Mutating an antibody Fv against a bacterial acetaldehyde dehydrogenase

Target, bacterial acetaldehyde dehydrogenase: MSKRKVAIIGSGNIGTDLMIKILRHGQHLEMAVMVGIDPQSDGLARARRMGVATTHEGVIGLMNMPEFADIDIVFDATSAGAHVKTMPLYAKRNRIFA

Starting Fv, with heavy (H:) and light (L:) chains each numbered sequentially: VH: QVQLVQSGAEVKKPGSSVKVSCKASGYTLSRLATNWVRQAPGQGLEWMGEIQMYYGYIYYNEKFKAKATITADKSTSTAYMELSSLRSEDTAVYYCARLESPSIEGFAYWGQGTTVTVSS VL: DIQMTQSPSSLSASVGDRVTITCRASQDIGDNLNWYQQKPGKAPKLLIYYADNLFSGVPSRFSGSGSGTDFTFTISSLQPEDIATYFCQQNVGATPTFGGGTKVEIK

All structures and binding outcomes here are computed, and none is measured.

The first trial applies H:A33->Y/H:Y59->E/L:N32->D/L:G93->N to the starting design, the current lead. Predicted binding is severely impaired, and no reliable pose emerges. H:A33 originally lies against target R49, hydrogen bonding backbone to backbone, so tyrosine may be too bulky there. The hydrogen bond from L:N32 to target R46 is also at stake.

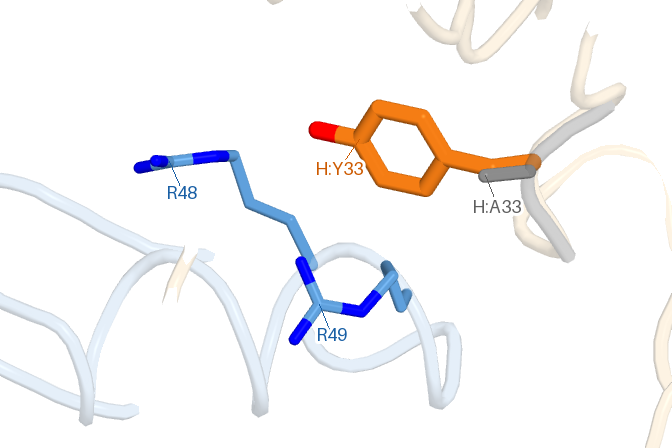
H:A33->Y beside target R48 and R49, with the old side chain gray, the new one orange and target residues blue. In every panel, a dashed line is a polar contact in that particular model; the description keeps to bonds found in a majority of the models.

The H:Q52->D/H:Y55->H/L:G93->D/L:P96->I variant, modelled with the target, appears a much weaker binder. H:H55 and L:I96 preserve packing on A53 and R49 respectively (unprefixed residues are the target's), while H:D52 only grazes R48. L:D93 brings a negative charge close to D42, and repulsion is a plausible cause.

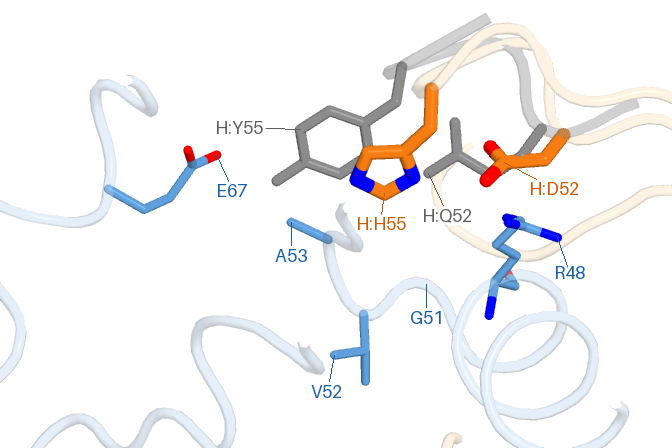
H:Y55->H and H:Q52->D near target R48, G51 and A53.

With H:L99->D/H:S103->V/L:V92->A/L:P96->R applied, predicted binding is roughly maintained, and the lead stays. H:D99 gives up leucine's packing on R49 and M50, and L:R96 packs on R49 despite their like charges. A new backbone hydrogen bond from L:G93 to R49 may compensate.

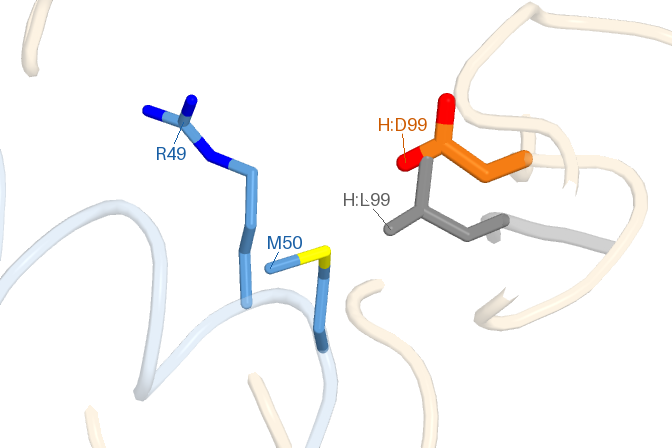
H:L99->D beside target R49 and M50.

Binding-wise, H:R31->G/H:Y55->I/H:Y59->R/L:N32->D is predicted to be greatly impaired. Its pose is uncertain, leaving only the old contacts as a guide. Glycine removes the side chain that rests on G51, isoleucine replaces the ring on A53, and the R46 partner L:N32 is again changed.

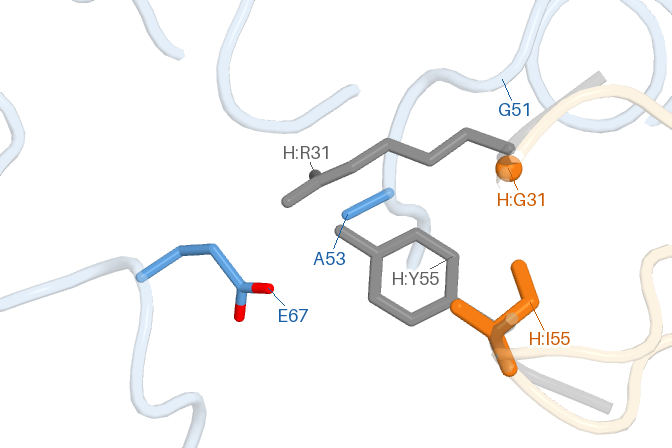
H:Y55->I and H:R31->G, overlaid on the earlier design's pose, near target G51, A53 and E67.

In the model, H:Y55->F/H:Y57->R/H:L99->K/L:G93->S seems a far weaker binder and has no dependable pose. H:Y57 had packed on R48 and hydrogen bonded to T54, while H:L99 lay on R49 and M50. Placing positive charges beside both arginines may be costly.

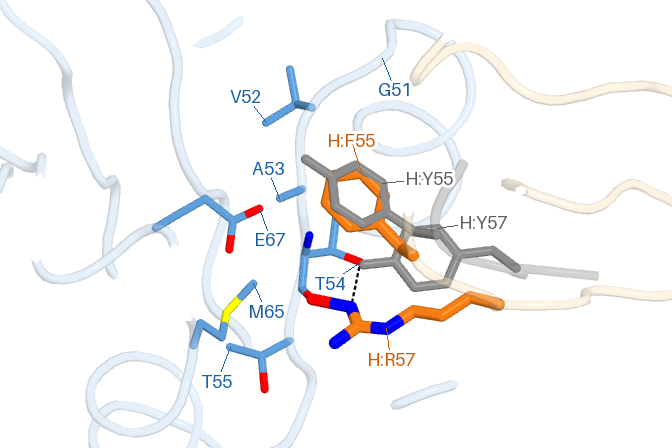
H:Y55->F and H:Y57->R near target A53, T54 and E67.

With H:R31->K/H:L32->F/L:V92->Y/L:P96->E, binding is expected to be sharply reduced, and the complex cannot be placed reliably. The mutations alter packing on G51, M50 and R49 and add bulk near D42 and R46. Glutamate near R49 looks complementary but does not rescue the combination.

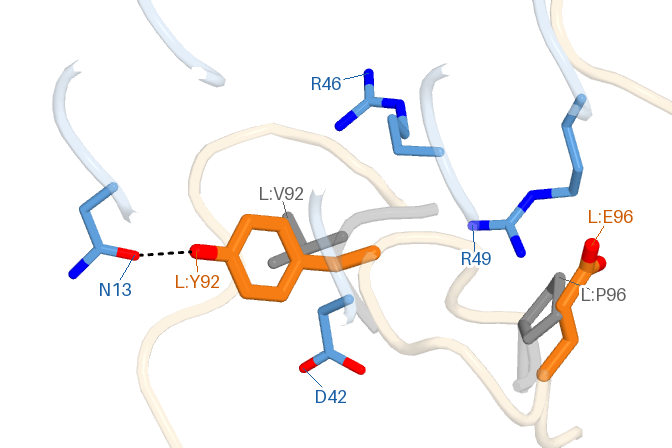
L:V92->Y and L:P96->E near target D42, R46 and R49.

For H:L99->M/H:E105->V/L:D31->W/L:N53->Q, computed binding is heavily impaired, again without a trustworthy pose. In the lead, H:E105 forms a salt bridge with R46 and L:D31 with R24. Hydrophobic replacements cannot pair with these arginines, which probably contributes.

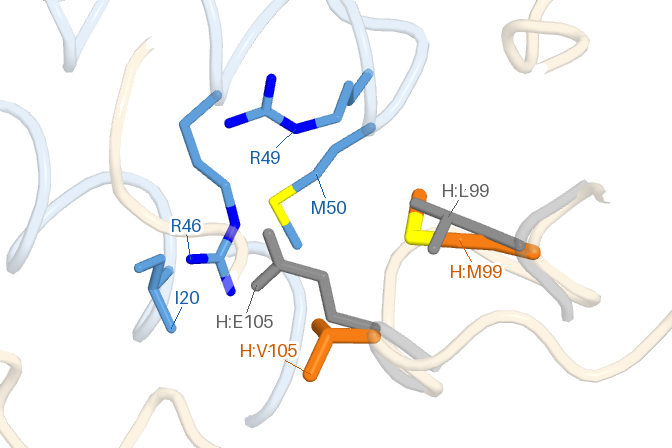
H:E105->V and H:L99->M near target R46, R49 and M50.

Modelled in complex, H:I58->T/H:S103->A/L:N91->M/L:G93->S appears a stronger binder and becomes the current lead. L:M91 trades a backbone hydrogen bond to R46 for packing on R49, whose long aliphatic stem suits methionine, and L:V92 now packs on R46. The other mutated residues make little or no contact. H:L99 loses its packing on R49, H:E105 its packing on R46 and L:N32 its hydrogen bond, so the contacts explain the gain only partly.

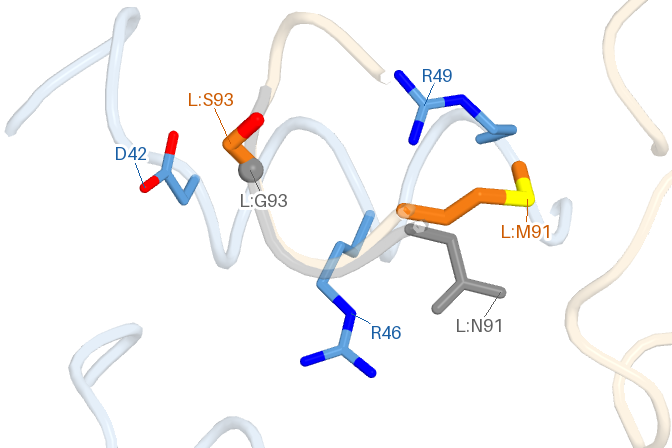
L:N91->M and L:G93->S near target D42, R46 and R49.

With H:Q52->E/H:L99->N/L:T95->P/L:L96 replacing L:P96 (L:P96->L), predicted binding is enhanced, and this variant takes over as lead. H:E52 packs on the oppositely charged R48, which glutamine only brushed. H:N99 exchanges packing on M50 for a hydrogen bond to the R49 backbone, L:L96 keeps packing on R49, and L:P95 makes no steady contact. H:R31 gains A53 and a salt bridge to E67, and H:L32 reaches G51. These gains apparently outweigh the loss of the H:A33 backbone bond to R49 and of packing by H:Y55 on A53 and H:P102 on L23.

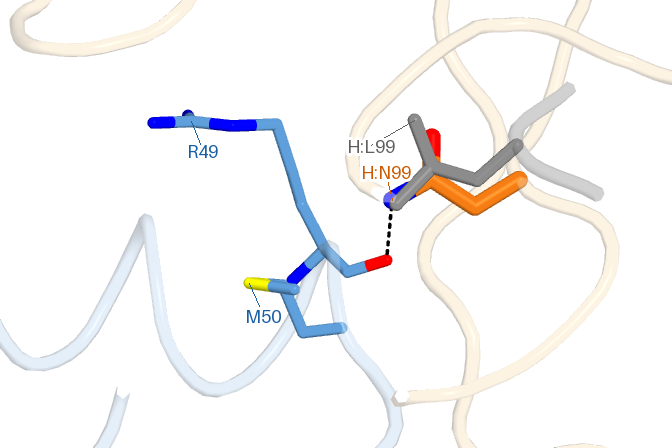
H:L99->N beside target R49 and M50.

In binding terms, H:N35->Q/L:D31->E/L:V92->Y/L:A94->K is predicted to be badly impaired, with no credible pose. The backbone of L:A94 had hydrogen bonded to D42, and large side chains there and at L:92 may crowd the loop. L:E31 retains the charge that pairs with R24 but changes its reach.

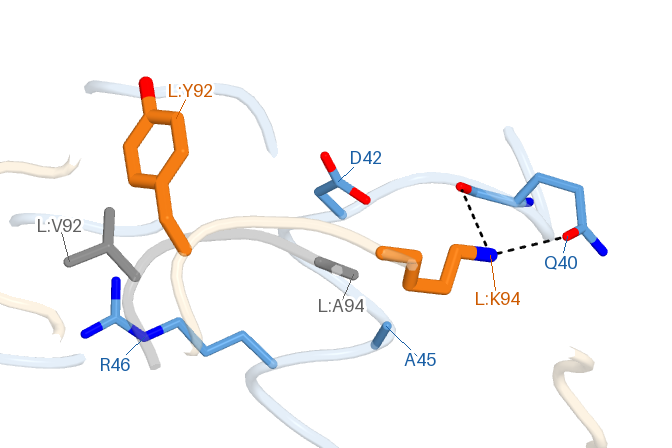
L:A94->K and L:V92->Y near target D42, A45 and R46.

The modelled H:R31->G/H:T58->L/H:Y59->R/L:V92->M variant seems a far weaker binder. H:G31 loses the E67 salt bridge and the packing on G51 and A53. In the current lead, H:T58 bonds to Q40 through its backbone, and H:Y59 covers Q40, D42 and A45 while hydrogen bonding to D42. H:L58 loses its contact, and H:R59 keeps only A45 packing while forming a salt bridge to D42. That bridge and a new L:S93 bond to D42 appear insufficient, as hydrogen bonds from H:Y57 to H56 and L:A94 to D42 also disappear.

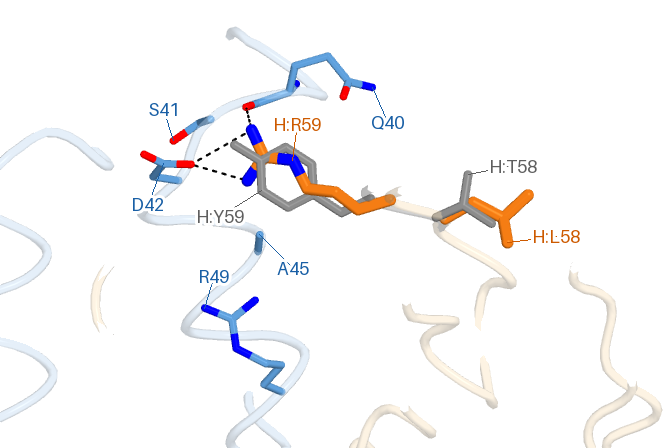
H:Y59->R and H:T58->L near target Q40, D42 and A45.

With H:L32->F/H:T58->D/H:Y59->R/H:N99->D in place, binding is predicted to be reduced, and the pose shifts. H:R59 again pairs with D42 but now sits near the like charges of R48 and R49. H:D99 packs on R49 without asparagine's hydrogen bond, H:F32 leaves M50 and G51, and H:R31 loses G51, A53 and E67. A new salt bridge from H:E105 to R49 seemingly cannot offset this.

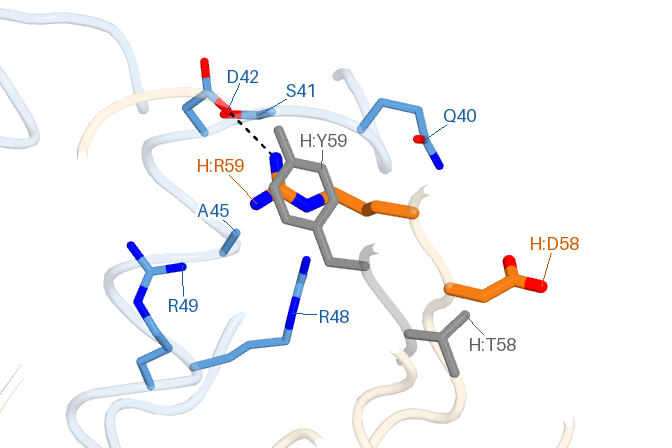
H:Y59->R and H:T58->D near target Q40, D42, R48 and R49.

Predicted binding of H:R31->T/H:L32->Q/H:Y57->F/L:Y50->L is greatly impaired, and its pose is unresolved. Threonine cannot supply the salt bridge to E67, glutamine is a more polar partner for M50, phenylalanine lacks the hydroxyl that presumably bonded to H56, and leucine removes the ring lying on R24. Any of these could matter.

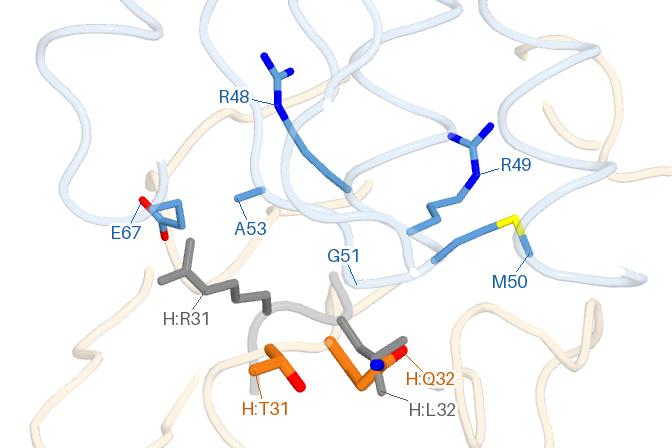
H:R31->T and H:L32->Q, overlaid on the earlier design's pose, near target M50, G51 and E67.

The H:R31->S/H:Y59->F/L:Y50->L/L:S93->H variant models as a much weaker binder, with no convincing placement. It too forfeits the charge facing E67 and the ring on R24, and H:F59 cannot donate tyrosine's side-chain hydrogen bond to D42.

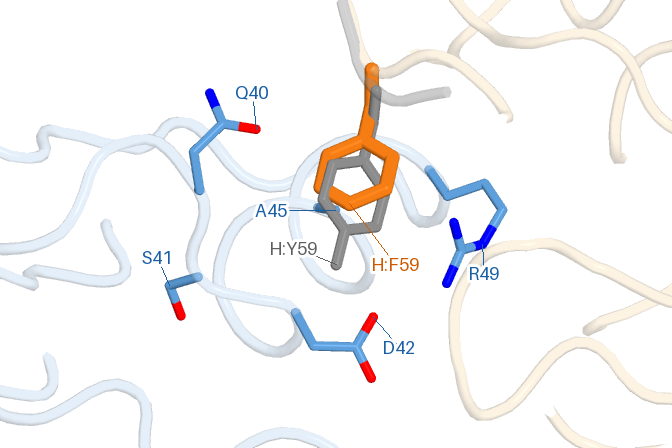
H:Y59->F near target Q40, D42 and A45.

With H:Y55->W/H:N99->D/L:Y50->F/L:L96->I applied, expected binding is strongly reduced and the pose is doubtful. Aspartate cannot donate a side-chain hydrogen bond to the R49 backbone as asparagine can, although it was tolerated at H:99 in an earlier combination. The other mutations, near E67, R24 and R49, are fairly conservative, and the old contacts leave the size of the drop unexplained.

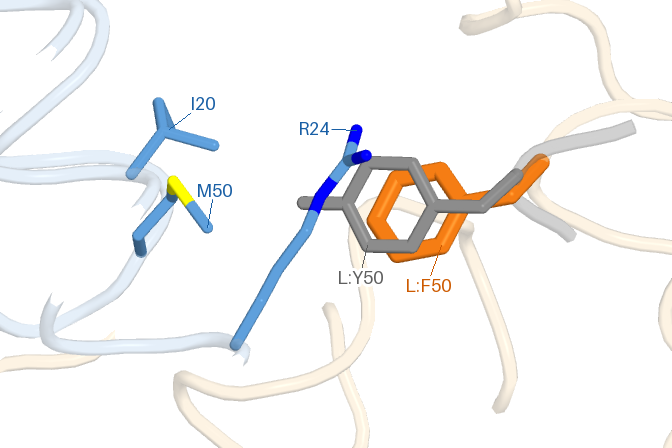
L:Y50->F near target I20, R24 and M50.

Binding-wise, H:L32->F/H:T34->I/L:G30->K/L:V92->N is predicted to be improved, and it becomes the lead. Where glycine made no steady contact, L:K30 forms a salt bridge with D17. H:F32 preserves packing on M50 and G51; it also appeared in losing variants, so its value may depend on its neighbours. H:I34 and L:N92 contribute little direct contact. New packing joins H:N35 to R49, H:E50 to A45 and H:E105 to R46, while H:Y57 and H:Y59 lose their hydrogen bonds. The salt bridge is an attractive explanation but is not isolated.

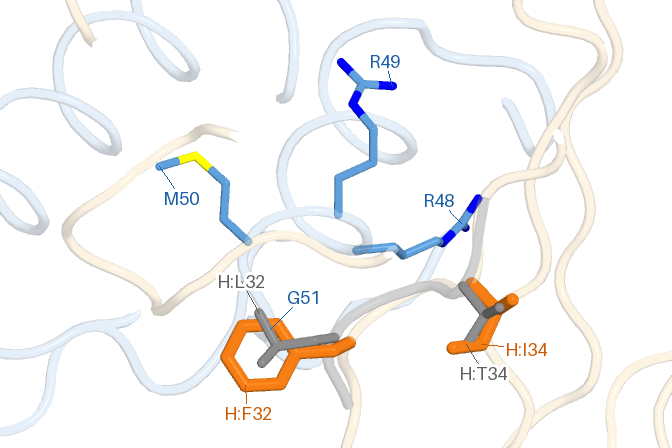
H:L32->F and H:T34->I near target R49, M50 and G51.

This lead, carrying the mutations of trials 8, 9 and 16, is the best design overall, with a confidently modelled interface and far better predicted binding than the start.

Final Fv: VH: QVQLVQSGAEVKKPGSSVKVSCKASGYTLSRFAINWVRQAPGQGLEWMGEIEMYYGYTYYNEKFKAKATITADKSTSTAYMELSSLRSEDTAVYYCARNESPAIEGFAYWGQGTTVTVSS VL: DIQMTQSPSSLSASVGDRVTITCRASQDIKDNLNWYQQKPGKAPKLLIYYADNLFSGVPSRFSGSGSGTDFTFTISSLQPEDIATYFCQQMNSAPLTFGGGTKVEIK

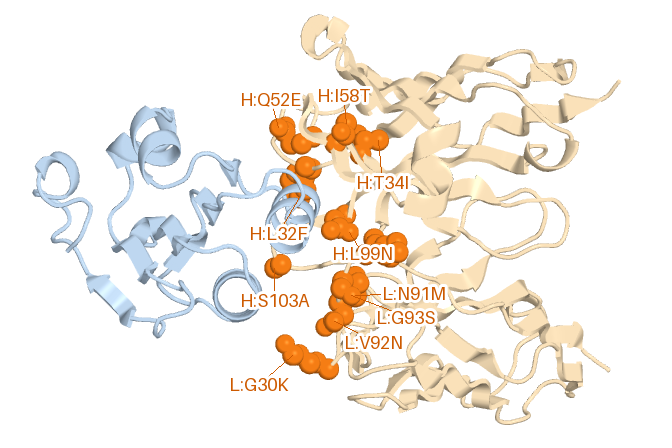
The final complex, with the target pale blue, the binder pale orange and side chains that differ from the start as orange spheres.

The predictions favor a binder that surrounds the target's helical arginines with acids and packing surfaces. Acidic H:E50, H:E105 and L:D31 pair with R49, R46 and R24, while H:E52 lies against R48. R49 also takes packing from small H:A33 and aliphatic L:L96, and a hydrogen bond to its backbone from H:N99. L:N32 bonds to R46, and the L:A94 backbone to D42. Tyrosines suit H:57 against R48 and H56, H:59 across Q40, D42 and A45, and L:50 on R24, while a hydrophobic residue at H:32 covers M50 and G51. Positive charge is favored at the edges, where H:R31 meets E67 and L:K30 meets D17.

The predictions disfavor combinations that replace H:R31 or those tyrosines, remove the acids facing R24 and R46, put an acid beside D42, or add bulk at H:33 or L:94. Because every trial changes several residues, these preferences remain inferences from combinations.